Fitting a helical minibinder to a bacterial transcriptional regulator

An arginine stands out on one helix of the target, a transcriptional regulator from Fastidiosibacteraceae. Its charged tip can pair with acids, while its long stem offers a surface for nonpolar groups. Here it faces an 83-residue minibinder with three helices. Nothing is measured in a lab: every structure and every effect on binding is a computed prediction.

Target sequence: MLKITESSGNVFSDLGFENADELQAKSALARQISIVIKEKKLRQREAEEITGVNQGDISKIINGHCDRFSIDRLFSMLLKLGQDIEITVHPAQTGLGHINFMRA

Starting binder: SREELERAIDTLEQRMFALALVASMKQPPEIKKKALVIAEKALEAVVEAAEELGSSPALEELRERLEELKKIIEEFKEAAESQ

The two are predicted to dock like this:
Amino acid sequence: MLKITESSGNVFSDLGFENADELQAKSALARQISIVIKEKKLRQREAEEITGVNQGDISKIINGHCDRFSIDRLFSMLLKLGQDIEITVHPAQTGLGHINFMRA
Amino acid sequence: SREELERAIDTLEQRMFALALVASMKQPPEIKKKALVIAEKALEAVVEAAEELGSSPALEELRERLEELKKIIEEFKEAAESQ
């Protein structure tokens, strides 16, 4: 049986980034935006009209080149795309906190 | 199983988005190559899960998505080699 595990959980931590949880959050949000745009079959111009984000920036985000975009801005895009975001916070199991994304 | 393959594909996509984020940053080639290795290992897991399913209907439903992901990783690999 092949077991697929994410033993490290955060590739940015494995690469040595100090802001690994922030980068993981940005990457996960960008991916979710890409999924939603594909599911709704939106052209980039249509996504621009819905989100208020220009087509060039949308192209970068949906391809994962999201370094220059804040988490706040990515949240706003998802909300405008008709997505609900639920945030649950609980004590860390191992001392330092981590950010995990769960898709419904 | 199909669920195992779907989880592997989901992981691969997460790794590909991470690779793209790293590639857009001004990072040393060493860091970009490590990110590529991580994505390639996730692809290997997808290939192994797909081989366990053989020629099943579950694999055929996912075939086009798998080929798209393989193509994207090969493009990153070629870019890294041409640096």

That arginine, target R31, forms salt bridges with binder D10 and E13. Further along, the binder's first helix meets a hydrophobic patch around target V11 and F12. Each step alters the incumbent, the best binder so far, and its changes carry forward only if it ranks higher.

Step 1 changes Q to L at position 27, P to A at 29 and E to R at 61. Of the old residues, only Q27 has a steady partner, target F17. The design ranks about level with the start. Leucine keeps that contact, while the new arginine sits near the like charge of target R31.

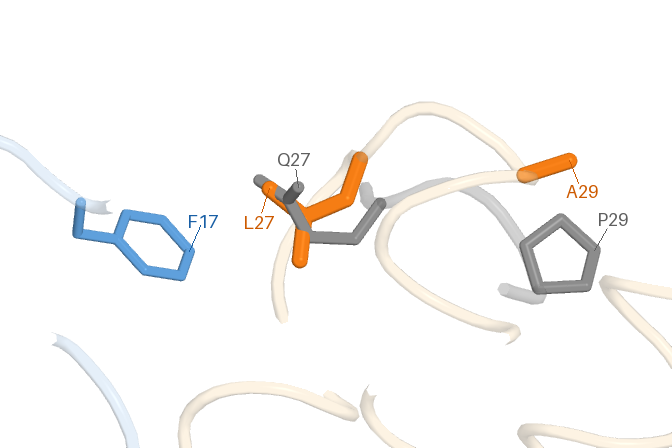
Q to L at 27 and P to A at 29 with target F17; old side chains are gray, new ones orange and target residues blue. In every panel, a dashed line is a polar contact in that particular model; the description keeps to bonds found in a majority of the models.

Step 2 tries L to K at position 21 and, off the interface, E to D at 48. L21 lies against target F12, L23, C66 and D67. Predicted affinity is lower. Lysine forms a salt bridge with target D67, but the backbone hydrogen bond to target G64 goes. A charge may fit poorly in this partly hydrophobic spot.

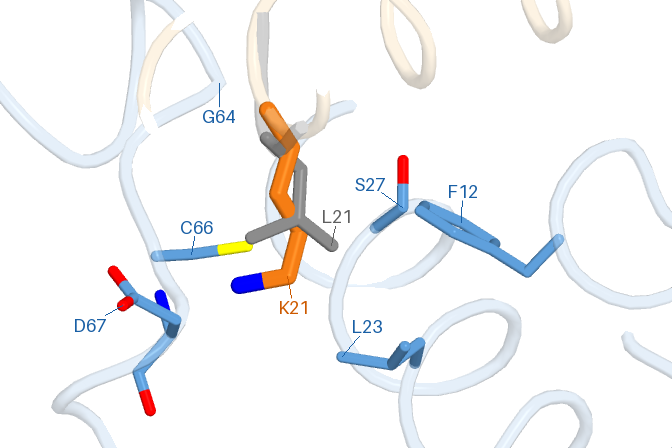
L to K at 21 among target F12, L23, G64, C66 and D67.

Step 3 changes A to V at position 45, which grazes target L2 and I4, and E to Q at 48, which has no steady partner. The ranking hardly moves. Valine reaches target I4, apparently to little effect.

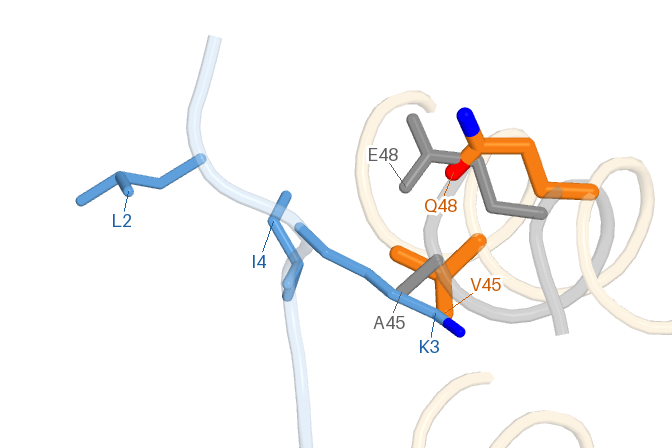
A to V at 45 and E to Q at 48, with target L2, K3 and I4.

Step 4 makes A to L at position 18 and A to G at 35. A18 touches target F12 and hydrogen-bonds through its backbone to target S27; A35 brushes target L15. The pair is expected to hurt. Leucine adds contact with target V11 but may crowd the interface, and glycine may loosen the second helix.

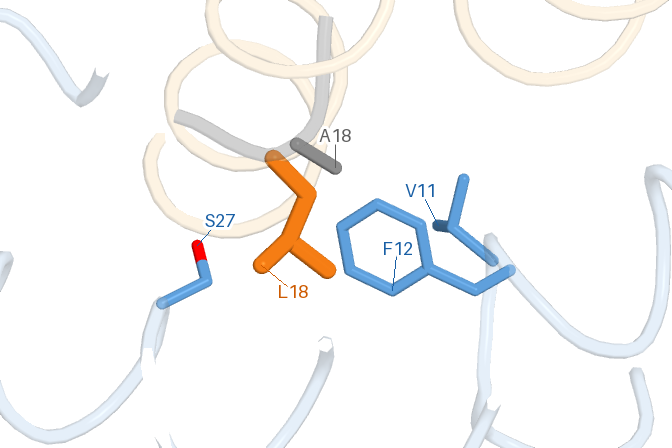
A to L at 18 beside target V11, F12 and S27.

Step 5 combines F to N at position 17, L to H at 21 and E to W at the outlying 48. Binder F17 nestles among target A30, R31, S34, I62 and G64, while L21 sits by target F12. This scores far below the incumbent. Asparagine and histidine both hydrogen-bond to target S27, but that probably cannot repay the lost packing of the phenyl ring.

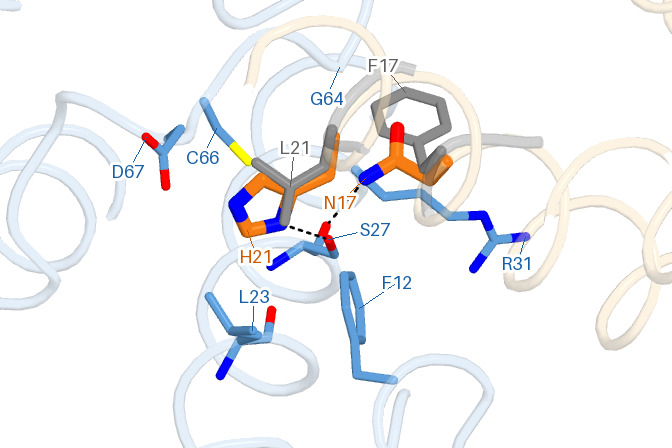
L to H at 21 and F to N at 17, with target F12, L23, S27 and R31.

Step 6 changes L to K at position 5, Q to L at 27 and E to R at 61. Only Q27 is in steady contact beforehand, with target F17. Predicted affinity is higher, and this becomes the incumbent. Binder R61 now lies against target I35 and K38 despite the positive charges nearby, and binder Q14 hydrogen-bonds to target S27. The same changes at 27 and 61 bring no gain in step 1, so the combination may matter.

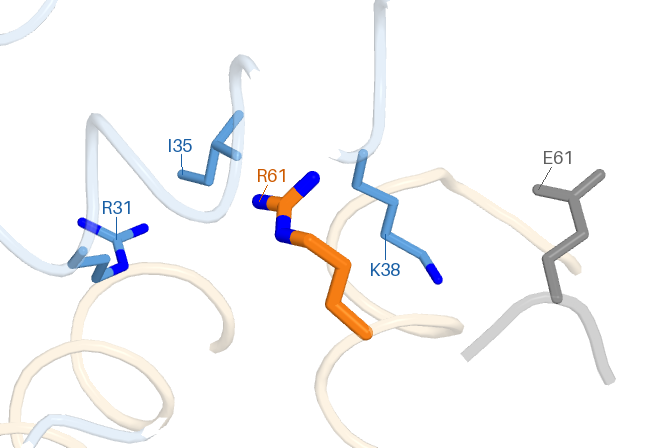
E to R at 61 with target R31, I35 and K38, the old binder overlaid on the new pose.

Step 7 makes P to A at position 29 and K to Y at 32, both in the second helix without steady target partners. The design ranks higher and takes over as incumbent. Neither new residue engages the target, though binder L21 regains a backbone bond to target G64 that step 6 loses. The benefit may be indirect, through how the helices settle.

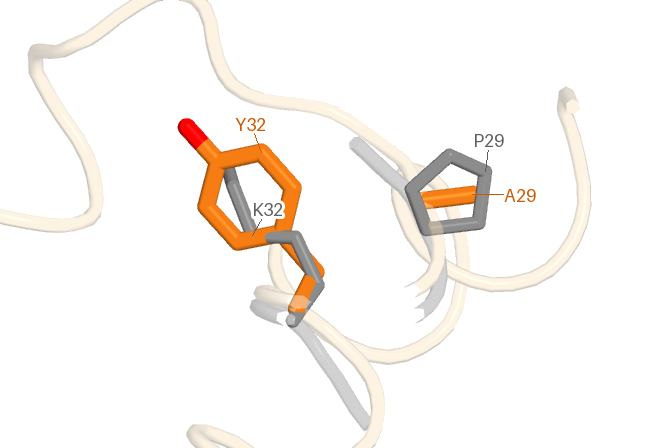
P to A at 29 and K to Y at 32, with no target residue close enough to draw.

Step 8 brings I to Y at position 31, K to W at 34 and K to Y at 41. I31 rests on target L15, K34 skims it, and K41 has no partner. These changes are expected to hurt. Binder Y31 meets target F17 instead, and the other rings hardly reach the target, so the bulk seems to buy little.

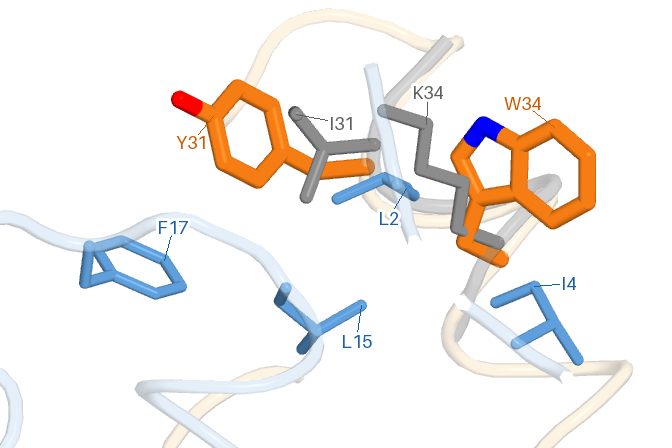
I to Y at 31 and K to W at 34, with target L2, I4, L15 and F17.

Step 9 changes A to L at positions 23 and 35. A23 is clear of the target, while A35 sits against target L15. The result scores below the incumbent. Binder L35 only grazes that leucine and binder I31 loses it, suggesting that a larger side chain disturbs a close fit.

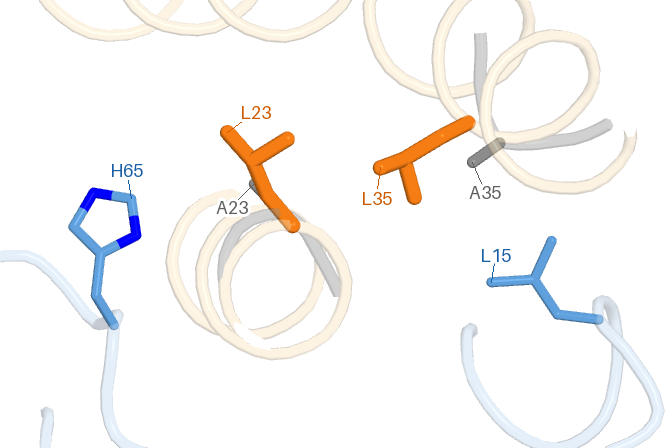
A to L at 35 and 23, with target L15 and H65.

Step 10 tries A to V at position 50 and L to F at 59, both off the interface. Predicted affinity is lower. The new residues stay off it too, but binder R61 loses target I35 and K38. Perhaps the extra volume shifts the third helix.

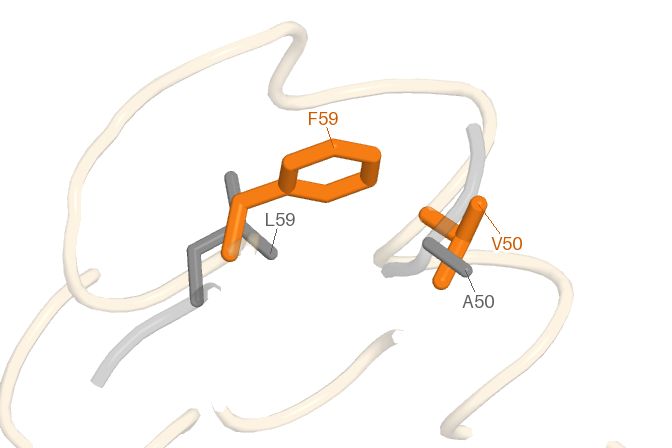
A to V at 50 and L to F at 59, with no target residue near enough to show.

Step 11 makes F to L at position 17, S to A at 24 and K to R at 41. Binder F17 fills its hollow beside target R31, S24 touches target H65, and K41 is free. The design scores about even with the incumbent. Leucine still meets target R31 and G64, and alanine keeps target H65. A smaller hydrophobic side chain appears adequate at 17.

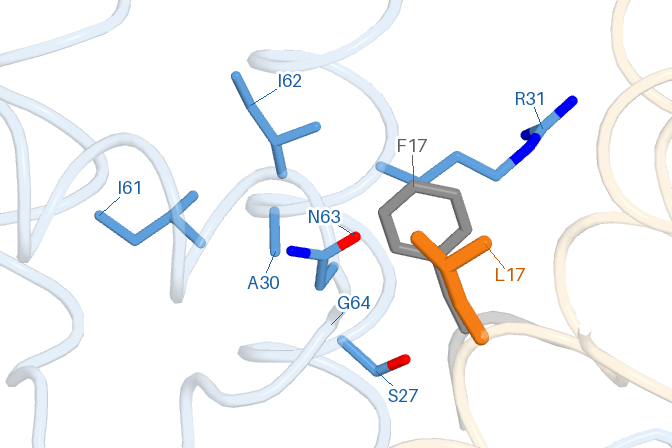
F to L at 17 among target A30, R31, I62 and G64.

Step 12 changes K to L at position 5, A to S at 20 and A to I at 49. K5 has no partner, A20 touches target G64, and A49 touches target L2. It ranks lower. The new residues reach target L2, N63 and I4 respectively, but binder L21 loses target C66 and its bond to G64. Serine may unsettle that junction, though its effect is not isolated.

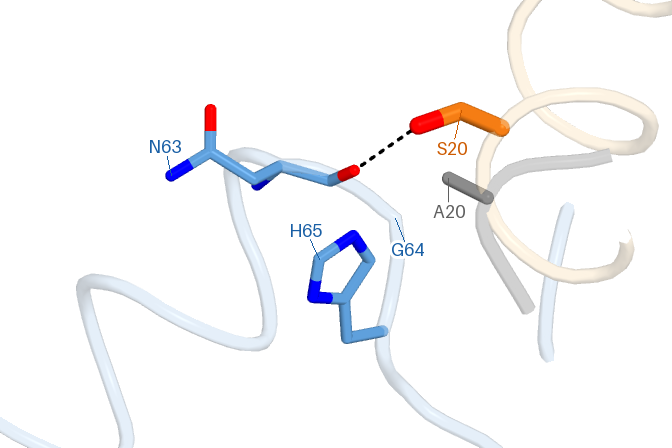
A to S at 20 beside target N63, G64 and H65.

Step 13 combines F to T at position 17, M to E at 25 and E to D at 68. Binder F17 occupies the hollow, M25 spans target F17 and D67, and E68 is free. Predicted affinity is much lower. Threonine retains only target R31, and glutamate sits near the negative target D67. Lost packing and repulsion probably both contribute.

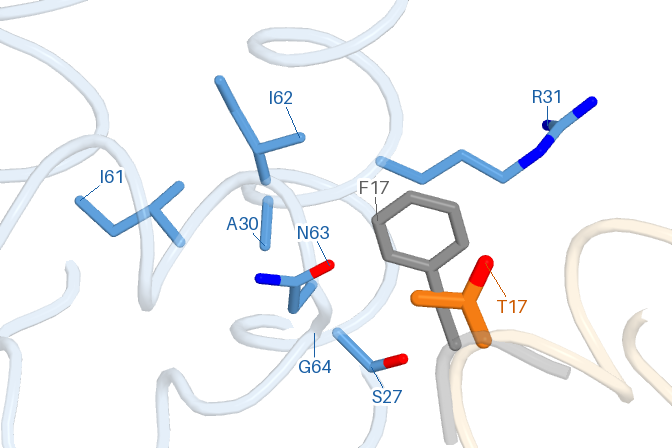
F to T at 17 with target A30, R31, I62 and G64.

Step 14 makes K to R at position 33 and E to K at 44, neither in steady contact. Predicted affinity is essentially unchanged. The replacements also find no partner, which likely explains the tolerance.

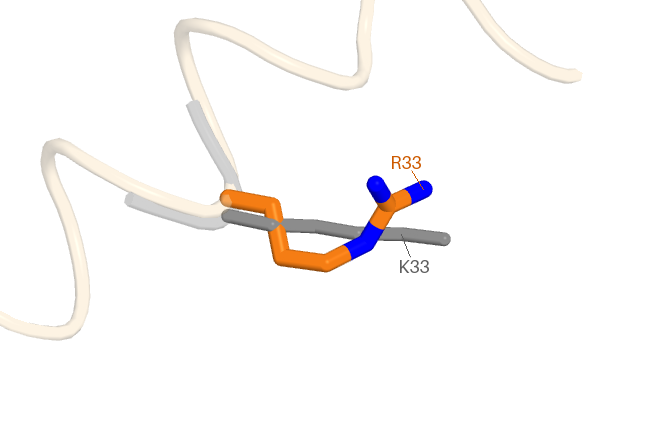
K to R at 33, with no target residue within drawing range.

Step 15 changes A to Y at positions 35 and 45, and R to N at 65. A35 touches target L15, A45 skims target L2 and K3, and R65 hydrogen-bonds to target S34 and the backbone of I62. The design ranks far lower. Asparagine loses those bonds. Binder Y35 bonds to the backbone of target D14, but may wedge the surfaces apart, since binder I38 loses target L15.

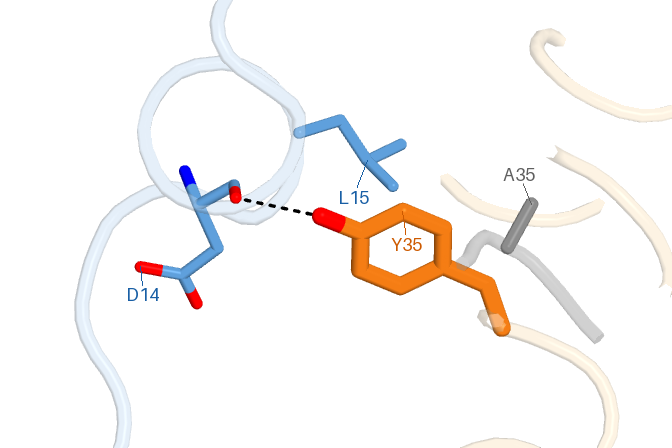
A to Y at 35 beside target D14 and L15.

Step 16 tries E to D at position 13, F to R at 17 and E to D at 64. The glutamates pair with target R31 and K38 respectively, and the ring sits in its hollow. This is expected to hurt badly. Binder D13 keeps its salt bridge, while D64 does not. The new arginine hydrogen-bonds to target S34 and I62, but a positive charge beside target R31 is probably a poor substitute for hydrophobic packing.

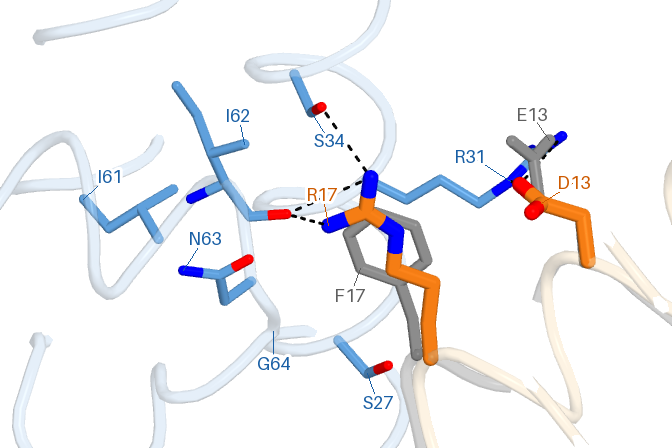
F to R at 17 and E to D at 13, with target R31, S34 and I62.

Step 17 changes E to A at position 52 and S to A at 55, in a loop where E52 touches target L2. It scores below the incumbent. Neither alanine reaches the target, and the first helix loses its hold on target G64, possibly because the altered loop shifts the binder.

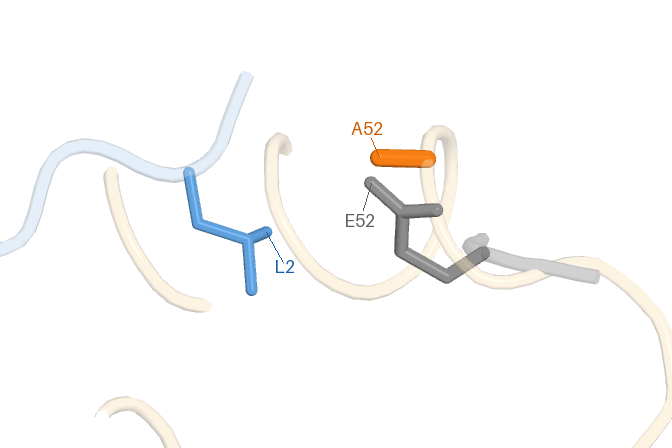
E to A at 52 with target L2, the old binder overlaid on the new pose.

Step 18 makes L to F at position 21, A to I at 23 and A to K at 45. L21 contacts target F12, S27, C66 and D67, while the alanines touch little or nothing. Predicted affinity is lower. The ring adds target L23 and K26, but backbone bonds from binder 21 to target G64 and binder A18 to target S27 disappear. It may be too bulky.

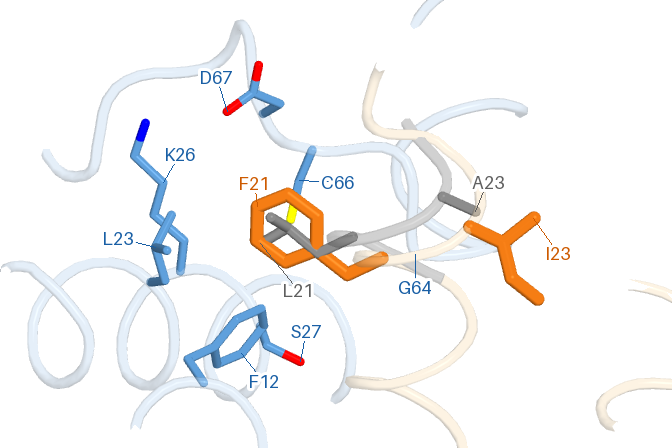
L to F at 21 and A to I at 23, with target F12, L23, K26, S27 and G64.

The best design is the incumbent from step 7, which ranks far higher than the start and has a confidently predicted interface. It carries L to K at position 5, Q to L at 27, P to A at 29, K to Y at 32 and E to R at 61.

Final binder: SREEKERAIDTLEQRMFALALVASMKLPAEIYKKALVIAEKALEAVVEAAEELGSSPALERLRERLEELKKIIEEFKEAAESQ

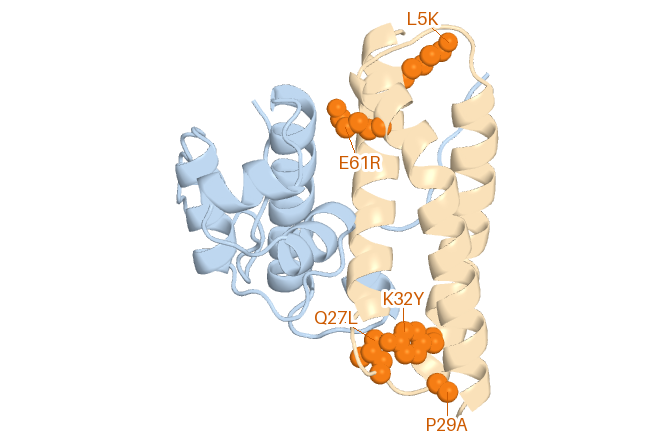
The final complex, with the target pale blue, the binder pale orange and side chains that differ from the start as orange spheres.

What does this target want? Since the changes come in groups, lessons about single positions are inferences. The predictions favor a first helix with a hydrophobic side chain at binder 17, phenylalanine or leucine, and leucine at 21 over lysine, histidine or phenylalanine. They favor alanine at 18, 20 and 35, where the chains approach closely. Around this core, binder acids at 10 and 13 pair with target R31, and nonpolar residues at 22, 25, 27, 31 and 38 cover target V11, F12, L15 and F17. On the binder's third helix, the long side chains of R61, E64 and R65 reach the surface around target S34 and K38.

The designs to avoid, by these predictions, put a polar or charged group at 17, crowd the close-fitting alanines, or shorten the side chains at 52, 64 and 65. An added hydrogen bond or a bigger ring seldom appears to make up for disturbing that fit.